Tuning a nanobody against acyl-CoA binding protein 3

The starting design is a 126-residue nanobody set against a largely helical face of acyl-CoA binding protein 3, isoform A, from Cyclorrhapha flies. Every structure and binding effect here is computed rather than measured.

Target sequence: MVSFEEATELANKFTKKPTDAEFLEFYGLFKQATVGDVNIEKPGALALKDKAKYEAWSSNKGLSKEAAKEAYVKVYEKYAPKYA

Starting nanobody: AVQLQASGGGFVQPGGSLRLSCAASGFTSSFSAGGWFRQAPGKEREFVSAINYDFDRTYYADSVKGRFTISRDNSKNTVYLQMNSLRAEDTATYYCARSLGFGFFGIGRPEEYDVWGQGTQVTVSS

Modelled complex:
Amino acid sequence: MVSFEEATELANKFTKKPTDAEFLEFYGLFKQATVGDVNIEKPGALALKDKAKYEAWSSNKGLSKEAAKEAYVKVYEKYAPKYA
Amino acid sequence: AVQLQASGGGFVQPGGSLRLSCAASGFTSSFSAGGWFRQAPGKEREFVSAINYDFDRTYYADSVKGRFTISRDNSKNTVYLQMNSLRAEDTATYYCARSLGFGFFGIGRPEEYDVWGQGTQVTVSS
């Protein structure tokens, strides 16, 4: 099992672009793991991409940073066979 | 339309320093990454450094680690490259690039960047 730090480095080297939904799984857990609970205001409804990022992050509210790191590694391992 | 203006190039002695700037204008969506690439005459364009906005991570080519530092100022929509301990082999045209929107992973691949600046010349001469 790779570390959180290794998983973030390896995901940046993916040979194919993940779908938006797959990206958001990585993004939401990454923000929870490194920042903690969502700390920004909800973006306006017309800022669709910023709103999707906010919702992905906020859906992980309450996870500890360590739990979010573990979950991120599991998401990496889920998608690595497809994109690495 | 999004436009990038790269500046800060020039002539410098070996061991010297320069700071490159890449200001963005005309954009309507957030950026997911900013990067610097360089190309010397007769060579392929090569990755220098990048910052991933979504993951707050910086990346450097091995040849520039410890000498170059990438940073950003979101209030000015500008990405910077501080270049210290410059060497003759750093001589090149430096291009900045940005990735728009969503889902950026390919930090060192030029095809993952949506917008490119015109370039600024850096010449390191003895």
């Amino acid at each position: 099992m790779v570390s959180f730090e290794e998983a973030t480095e390896l995901a940046n080297k993916f040979t194919k672009k993940p779908t938006d939904a797959e990206f958001l799984e990585f993004y939401g857990l990454f923000k929870q793991a490194t920042v903690g609970d969502v700390n920004i205001e909800k973006p306006g409804a017309l800022a669709l991409k910023d709103k999707a990022k906010y919702e992905a992050w906020s859906s992980n509210k309450g996870l500890s940073k360590e739990a979010a790191k573990e979950a991120y590694v599991k998401v990496y391992e889920k998608y690595a066979p497809k994109y690495a | 339309a999004v436009q990038l203006q790269a500046s800060g190039g020039g002539f410098v002695q070996p061991g010297g320093s320069l700071r490159l700037s890449c200001a963005a204008s005309g954009f309507t969506s957030s950026f997911s990454a900013g990067g610097w690439f360089r190309q010397a005459p007769g060579k392929e364009r090569e990755f220098v450094s990048a910052i991933n906005y979504d993951f707050d991570r910086t990346y450097y080519a091995d040849s520039v680690k410890g000498r170059f530092t990438i940073s950003r100022d979101n209030s000015k929509n500008t990405v910077y490259l501080q270049m210290n301990s410059l060497r003759a082999e750093d001589t090149a045209t430096y291009y900045c690039a940005r990735s728009l929107g969503f889902g950026f992973f390919g930090i060192g691949r030029p095809e993952e960047y949506d917008v490119w600046g015109q370039g600024t010349q850096v010449t390191v001469s003895s």

Numbering runs sequentially along each chain, without an antibody scheme. All three binding loops take part. In CDR1, S30 hydrogen-bonds to target D50. In CDR2, D54 pairs with target K53, F55 rests on target F23, F26, Y27 and F30, and R57 and Y59 add hydrogen bonds. CDR3 brings F102 and F105 against target F23 and its surroundings. Swaps always refer to binder residues.

1. Q: R57 in CDR2 hydrogen-bonds to target T8. What does R57->S do? A: Predicted binding is about the same, and the starting design remains the running best. Serine only brushes target N12, suggesting that the bond to T8 contributes little here.

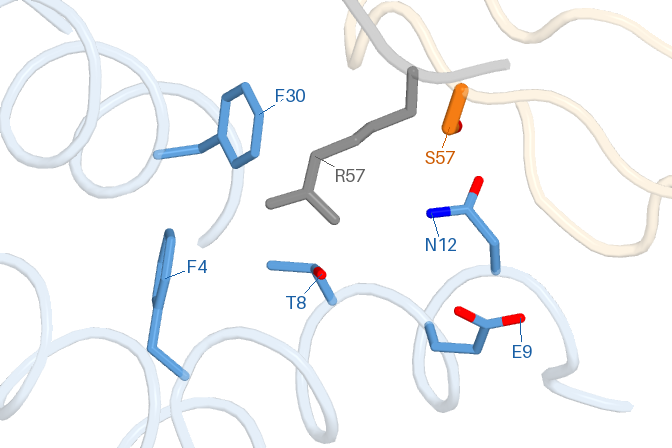
R57->S near target T8, E9 and N12, with the old side chain gray, the new one orange and target residues blue. Here and below, any dashes link polar atoms that lie close in one sampled model; the text goes by what most predictions agree on, which may be fewer bonds.

2. Q: N52 in CDR2 grazes target N12. How does N52->F fare? A: It is a predicted loss and is dropped. The variant cannot be placed reliably, so its contacts are unknown, though there may be too little room for a ring.

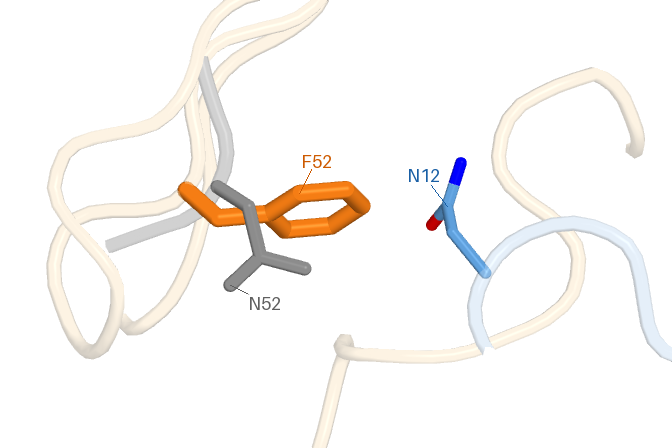
N52->F beside target N12.

3. Q: F105 in CDR3 lies against target A11, F14, P18, F23 and F26. What happens with F105->N? A: Predicted binding is stronger, and the swap is kept. Asparagine makes no lasting contact, but binder F104 now meets target P18, and binder F102 gains a backbone hydrogen bond to target K17. Removing one ring may let its neighbors settle better.

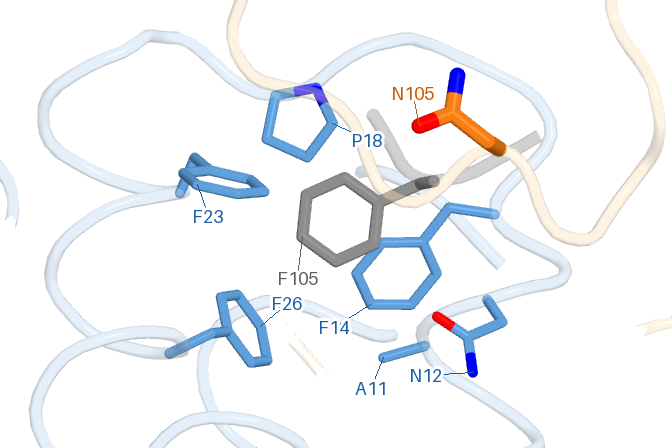
F105->N with target A11, F14, P18, F23 and F26.

4. Q: G103 in CDR3 skims target F23. What comes of G103->I? A: A large predicted gain makes this the running best. Isoleucine also only skims F23, but binder F104 and N105 now reach target F14, and N105 hydrogen-bonds to the backbone of target K16. The bonds to target T8 and K17 disappear. Replacing a flexible glycine probably steadies a useful loop shape.

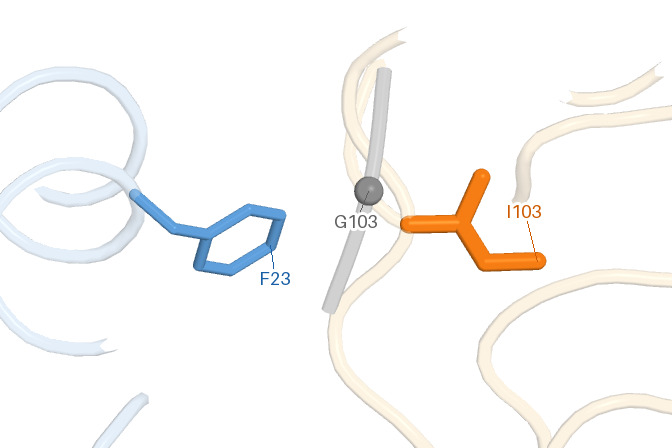
G103->I beside target F23.

5. Q: In CDR2, D54 and R57 form salt bridges with target K53 and E9, respectively. In CDR3, L100 grazes target K49 and I103 grazes target F23. What if D54->L, R57->I, L100->I and I103->V come together? A: The variant is predicted to bind far more weakly and is discarded. No dependable binding position emerges. Trading charge pairs for greasy side chains is a plausible cause, but no swap is isolated.

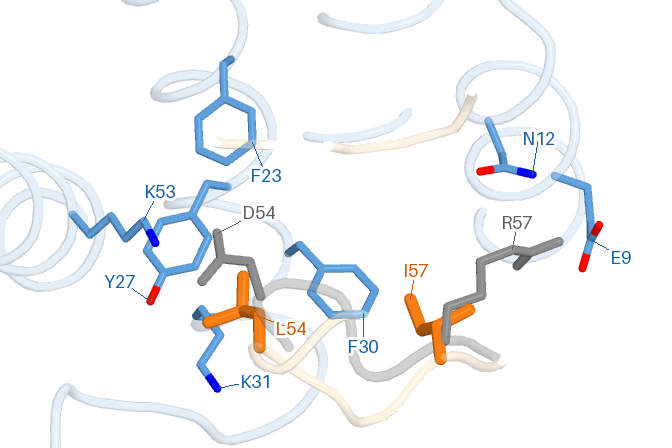
D54->L and R57->I, overlaid on the earlier design's pose, near target E9, N12, Y27 and K53.

6. Q: F55 sits on the target's aromatic cluster, F102 spans target D20, F23, L24, K49 and K53, F104 covers the patch F105 once held, and N105 bonds to the backbone of target F14 and K16. How about F55->L, F102->P, F104->W and N105->F? A: The calculation strongly disfavors the set, so none is kept. The modelled placement is too uncertain to read contacts from. Changing so many interface rings, with a proline constraining the loop, probably spoils the fit.

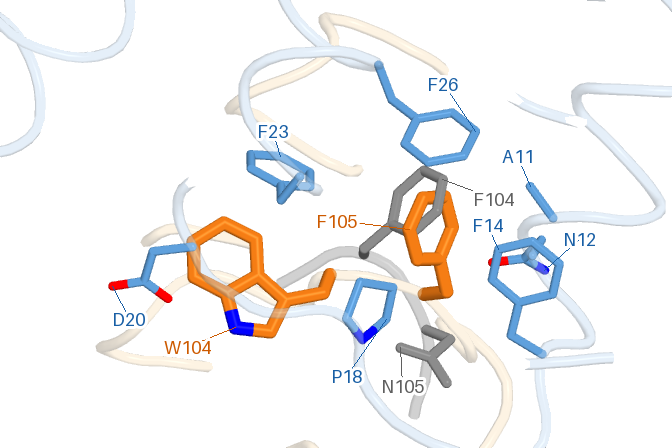
F104->W and N105->F with target A11, F14, P18, F23 and F26.

7. Q: F55 and F104 flank target F23, Y59 hydrogen-bonds to target N12, and G101 in CDR3 brushes target K49. What follows from F55->Y, Y59->S, G101->E and F104->W? A: Predicted binding is much weaker, and the running best stands. Y55 and W104 add hydrogen bonds to the target backbone, and E101 pairs with target K49. However, S59 lets go of target N12, and binder N105 shifts away from target K16. The new bonds may not repay those losses or the cost of burying polar groups.

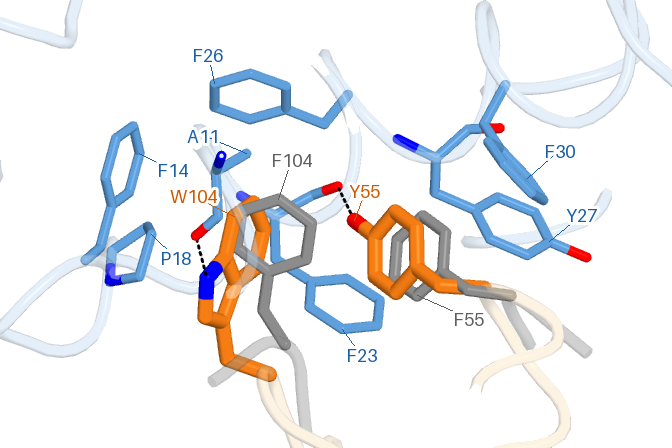
F104->W and F55->Y among target A11, F14, F23, F26, Y27 and F30.

8. Q: L100 in CDR3 makes only glancing contact with target K49. What is the effect of L100->S? A: It is predicted to be harmless but brings no gain, so leucine stays. Serine keeps the same faint contact, suggesting that this side chain matters little to the interface.

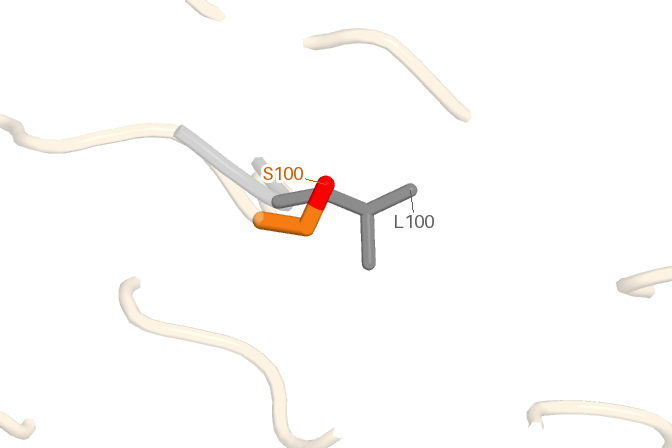
L100->S, with no target residue close enough to be drawn.

9. Q: S30 bonds to target D50, D54 and R57 pair with target K53 and E9, and F55 rests on target F23, Y27 and F30. Where do S30->G, D54->I, F55->L and R57->Y lead? A: They bring a large predicted loss and are set aside. The variant finds no convincing placement, perhaps because polar anchors and aromatic packing are stripped away together.

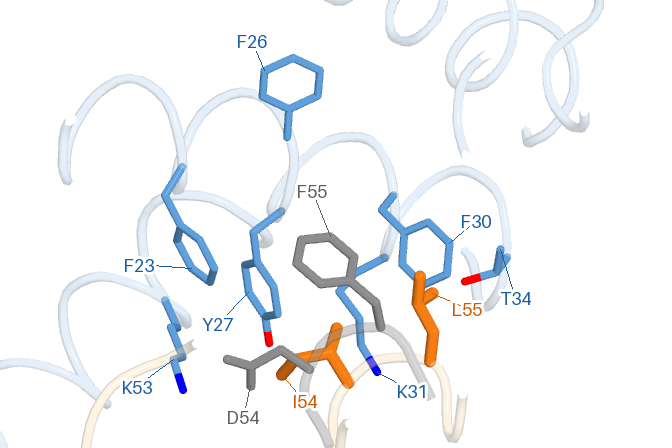
D54->I and F55->L, overlaid on the earlier design's pose, near target F23, Y27, F30 and K53.

10. Q: R57 now pairs with target E9 and leans on target N12. How does R57->L compare? A: It is predicted to bind more weakly, so arginine stays. Leucine lies against target T8 and N12, but the salt bridge goes, as does binder Y59's packing on N12. Since serine is tolerated in the starting design, the trouble may be a greasy group disturbing a polar spot more than the missing charge.

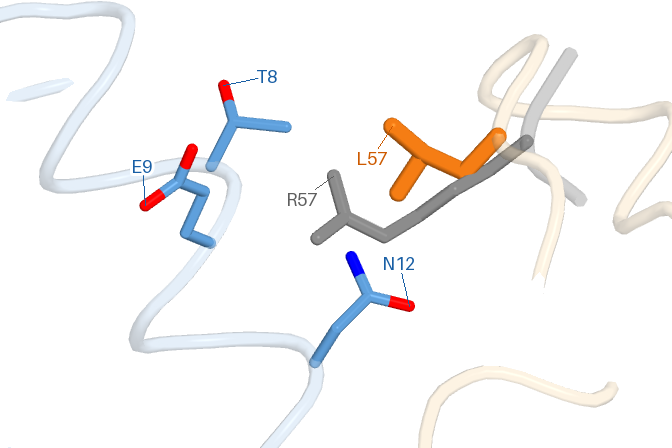
R57->L with target T8, E9 and N12.

11. Q: D54 tucks against target F23 and Y27 while forming its salt bridge with target K53. What does D54->E change? A: Predicted binding is far weaker, and aspartate is retained. Glutamate preserves the salt bridge and the Y27 contact but leaves F23. With the charge unchanged, its extra length seems to be the problem.

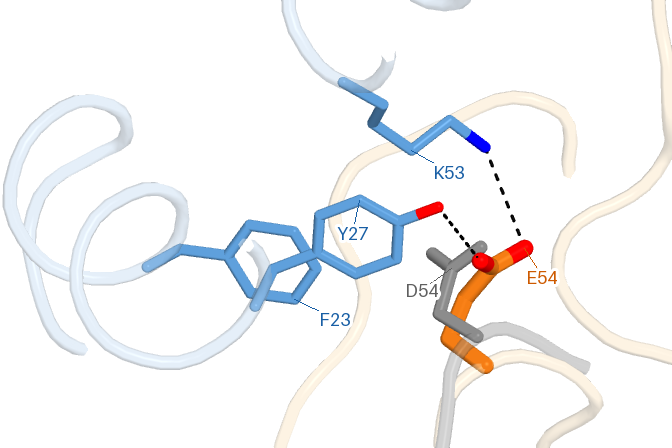
D54->E with target F23, Y27 and K53.

12. Q: A33 in CDR1, Y53 in CDR2, and G106 and G108 in CDR3 have no persistent contact with the target. What do A33->S, Y53->F, G106->Q and G108->R do? A: The set is favored by the calculation and joins the running best. The new residues make no lasting contacts either, and binder N105 loses its hold on target F14 and K16. The contacts do not explain the gain, and no single swap can be credited.

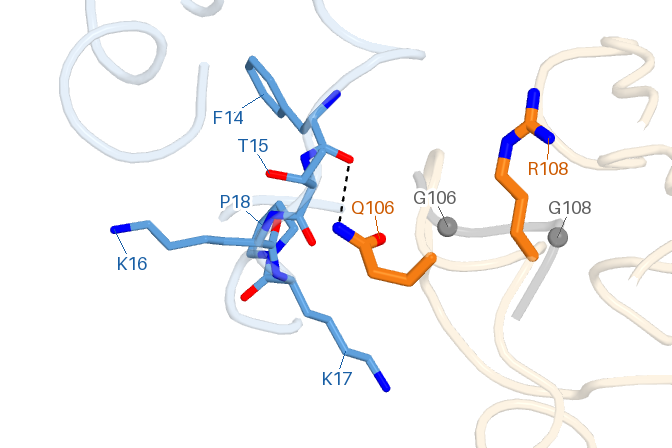
G106->Q and G108->R near the target loop from F14 to P18.

13. Q: N52 and Q106 have no regular target partner, I103 skims target F23, and N105 brushes target N12 and F14. How do N52->D, I103->G, N105->F and Q106->L fare? A: Together they are predicted to be very harmful and are rejected. F105 returns to its original patch, and L106 lies along target T15, K16 and K17. Meanwhile, binder S30, R57 and Y59 lose contacts, so a rearranged CDR3 may be unseating the other loops.

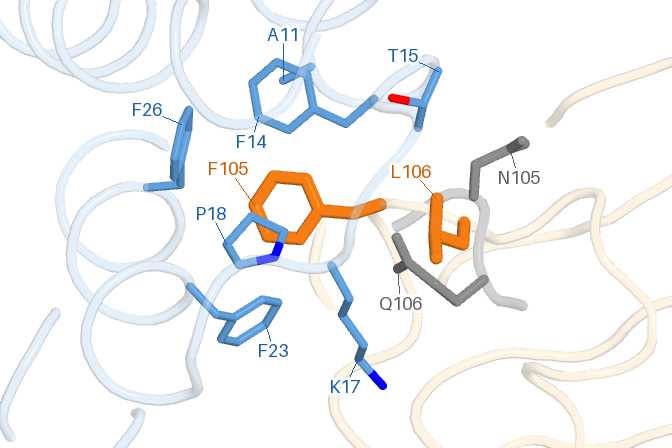
N105->F and Q106->L with target F14, T15, K17, P18 and F23.

14. Q: Q106 in CDR3 has no firm contact with the target. What about Q106->Y? A: The result is a large predicted loss, and glutamine stays. Tyrosine hydrogen-bonds to the backbone of target T15 and K16 and rests on target K16 and K17. These added contacts do not account for the loss, though accommodating the ring might strain CDR3.

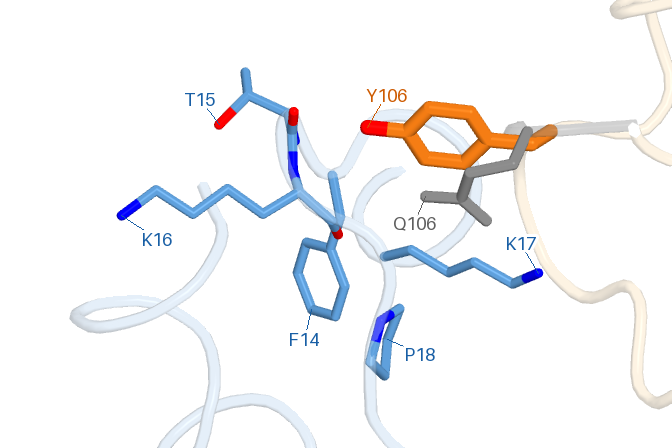
Q106->Y beside target T15, K16 and K17.

15. Q: In CDR3, I103 grazes target F23, while L100, Q106 and E112 lack steady partners. What results from L100->S, I103->G, Q106->R and E112->K? A: Predicted binding is weaker, leaving the running best unchanged. S100, G103 and R106 only brush target K49, F23 and K17, respectively, and binder F55 slips off target F26. Renewed flexibility or added positive charge near target lysines could contribute.

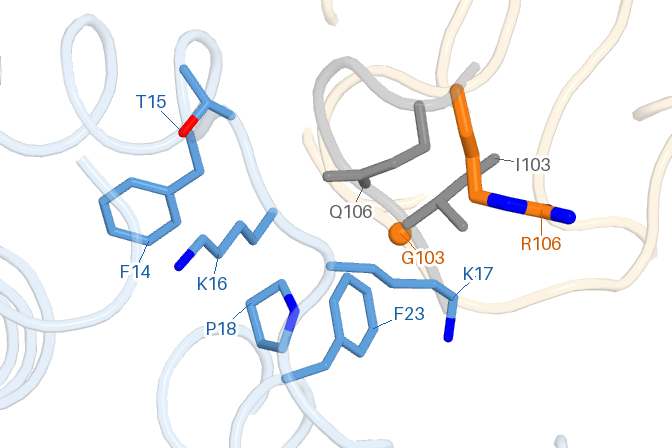
Q106->R and I103->G near target K16, K17, P18 and F23.

16. Q: N105 lightly touches target N12 and F14. What does N105->F do alone? A: It is disfavored by the calculation, so asparagine stays. The ring lies along target F14, T15, K16 and K17. As in the starting design, a bulky residue here may hinder the loop's best arrangement around binder F104.

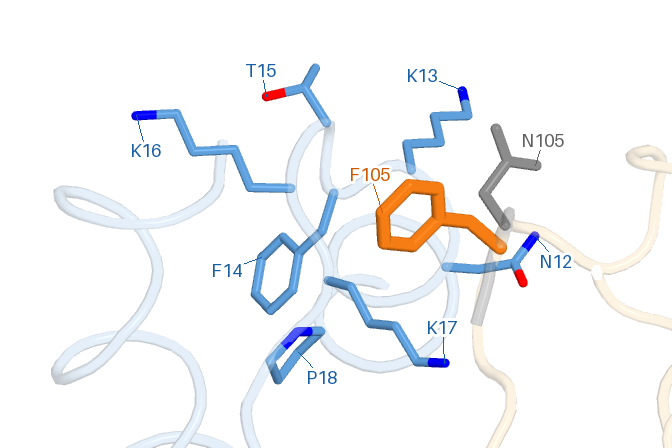
N105->F beside target F14, T15, K16 and K17.

The overall best is the design from trial 12, which is predicted to bind far more tightly than the start and has a confidently modelled interface. It carries A33->S, Y53->F, G103->I, F105->N, G106->Q and G108->R.

Final nanobody: AVQLQASGGGFVQPGGSLRLSCAASGFTSSFSSGGWFRQAPGKEREFVSAINFDFDRTYYADSVKGRFTISRDNSKNTVYLQMNSLRAEDTATYYCARSLGFIFNQIRRPEEYDVWGQGTQVTVSS

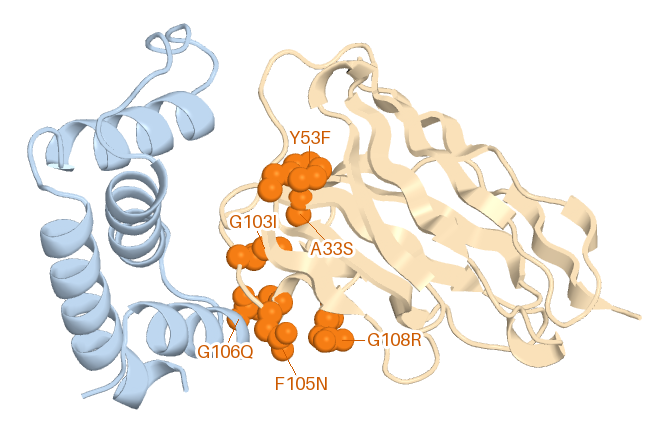
The final complex, with the target pale blue, the binder pale orange and side chains that differ from the start as orange spheres.

For this target, the predictions favor phenylalanines gathered around its F23. Binder F55 also meets target F26, Y27 and F30, binder F102 reaches target D20, L24, K49 and K53, and binder F104 covers target A11, F14, P18 and F26. Polar residues complete the interface: a short acid at 54 for target K53, serine at 30 by target D50, and arginine at 57 and tyrosine at 59 along target T8, E9 and N12. Of these positions, only 54 and 57 are tested by single swaps.

In CDR3, the predictions favor isoleucine over glycine at 103 and a small polar residue at 105, apparently because they shape the loop. They disfavor a longer acid at 54, leucine at 57, and aromatic rings at 52, 105 or 106. Extra contact is no guarantee of a predicted gain, and here the favored swaps all place residues that hardly meet the target in the final model.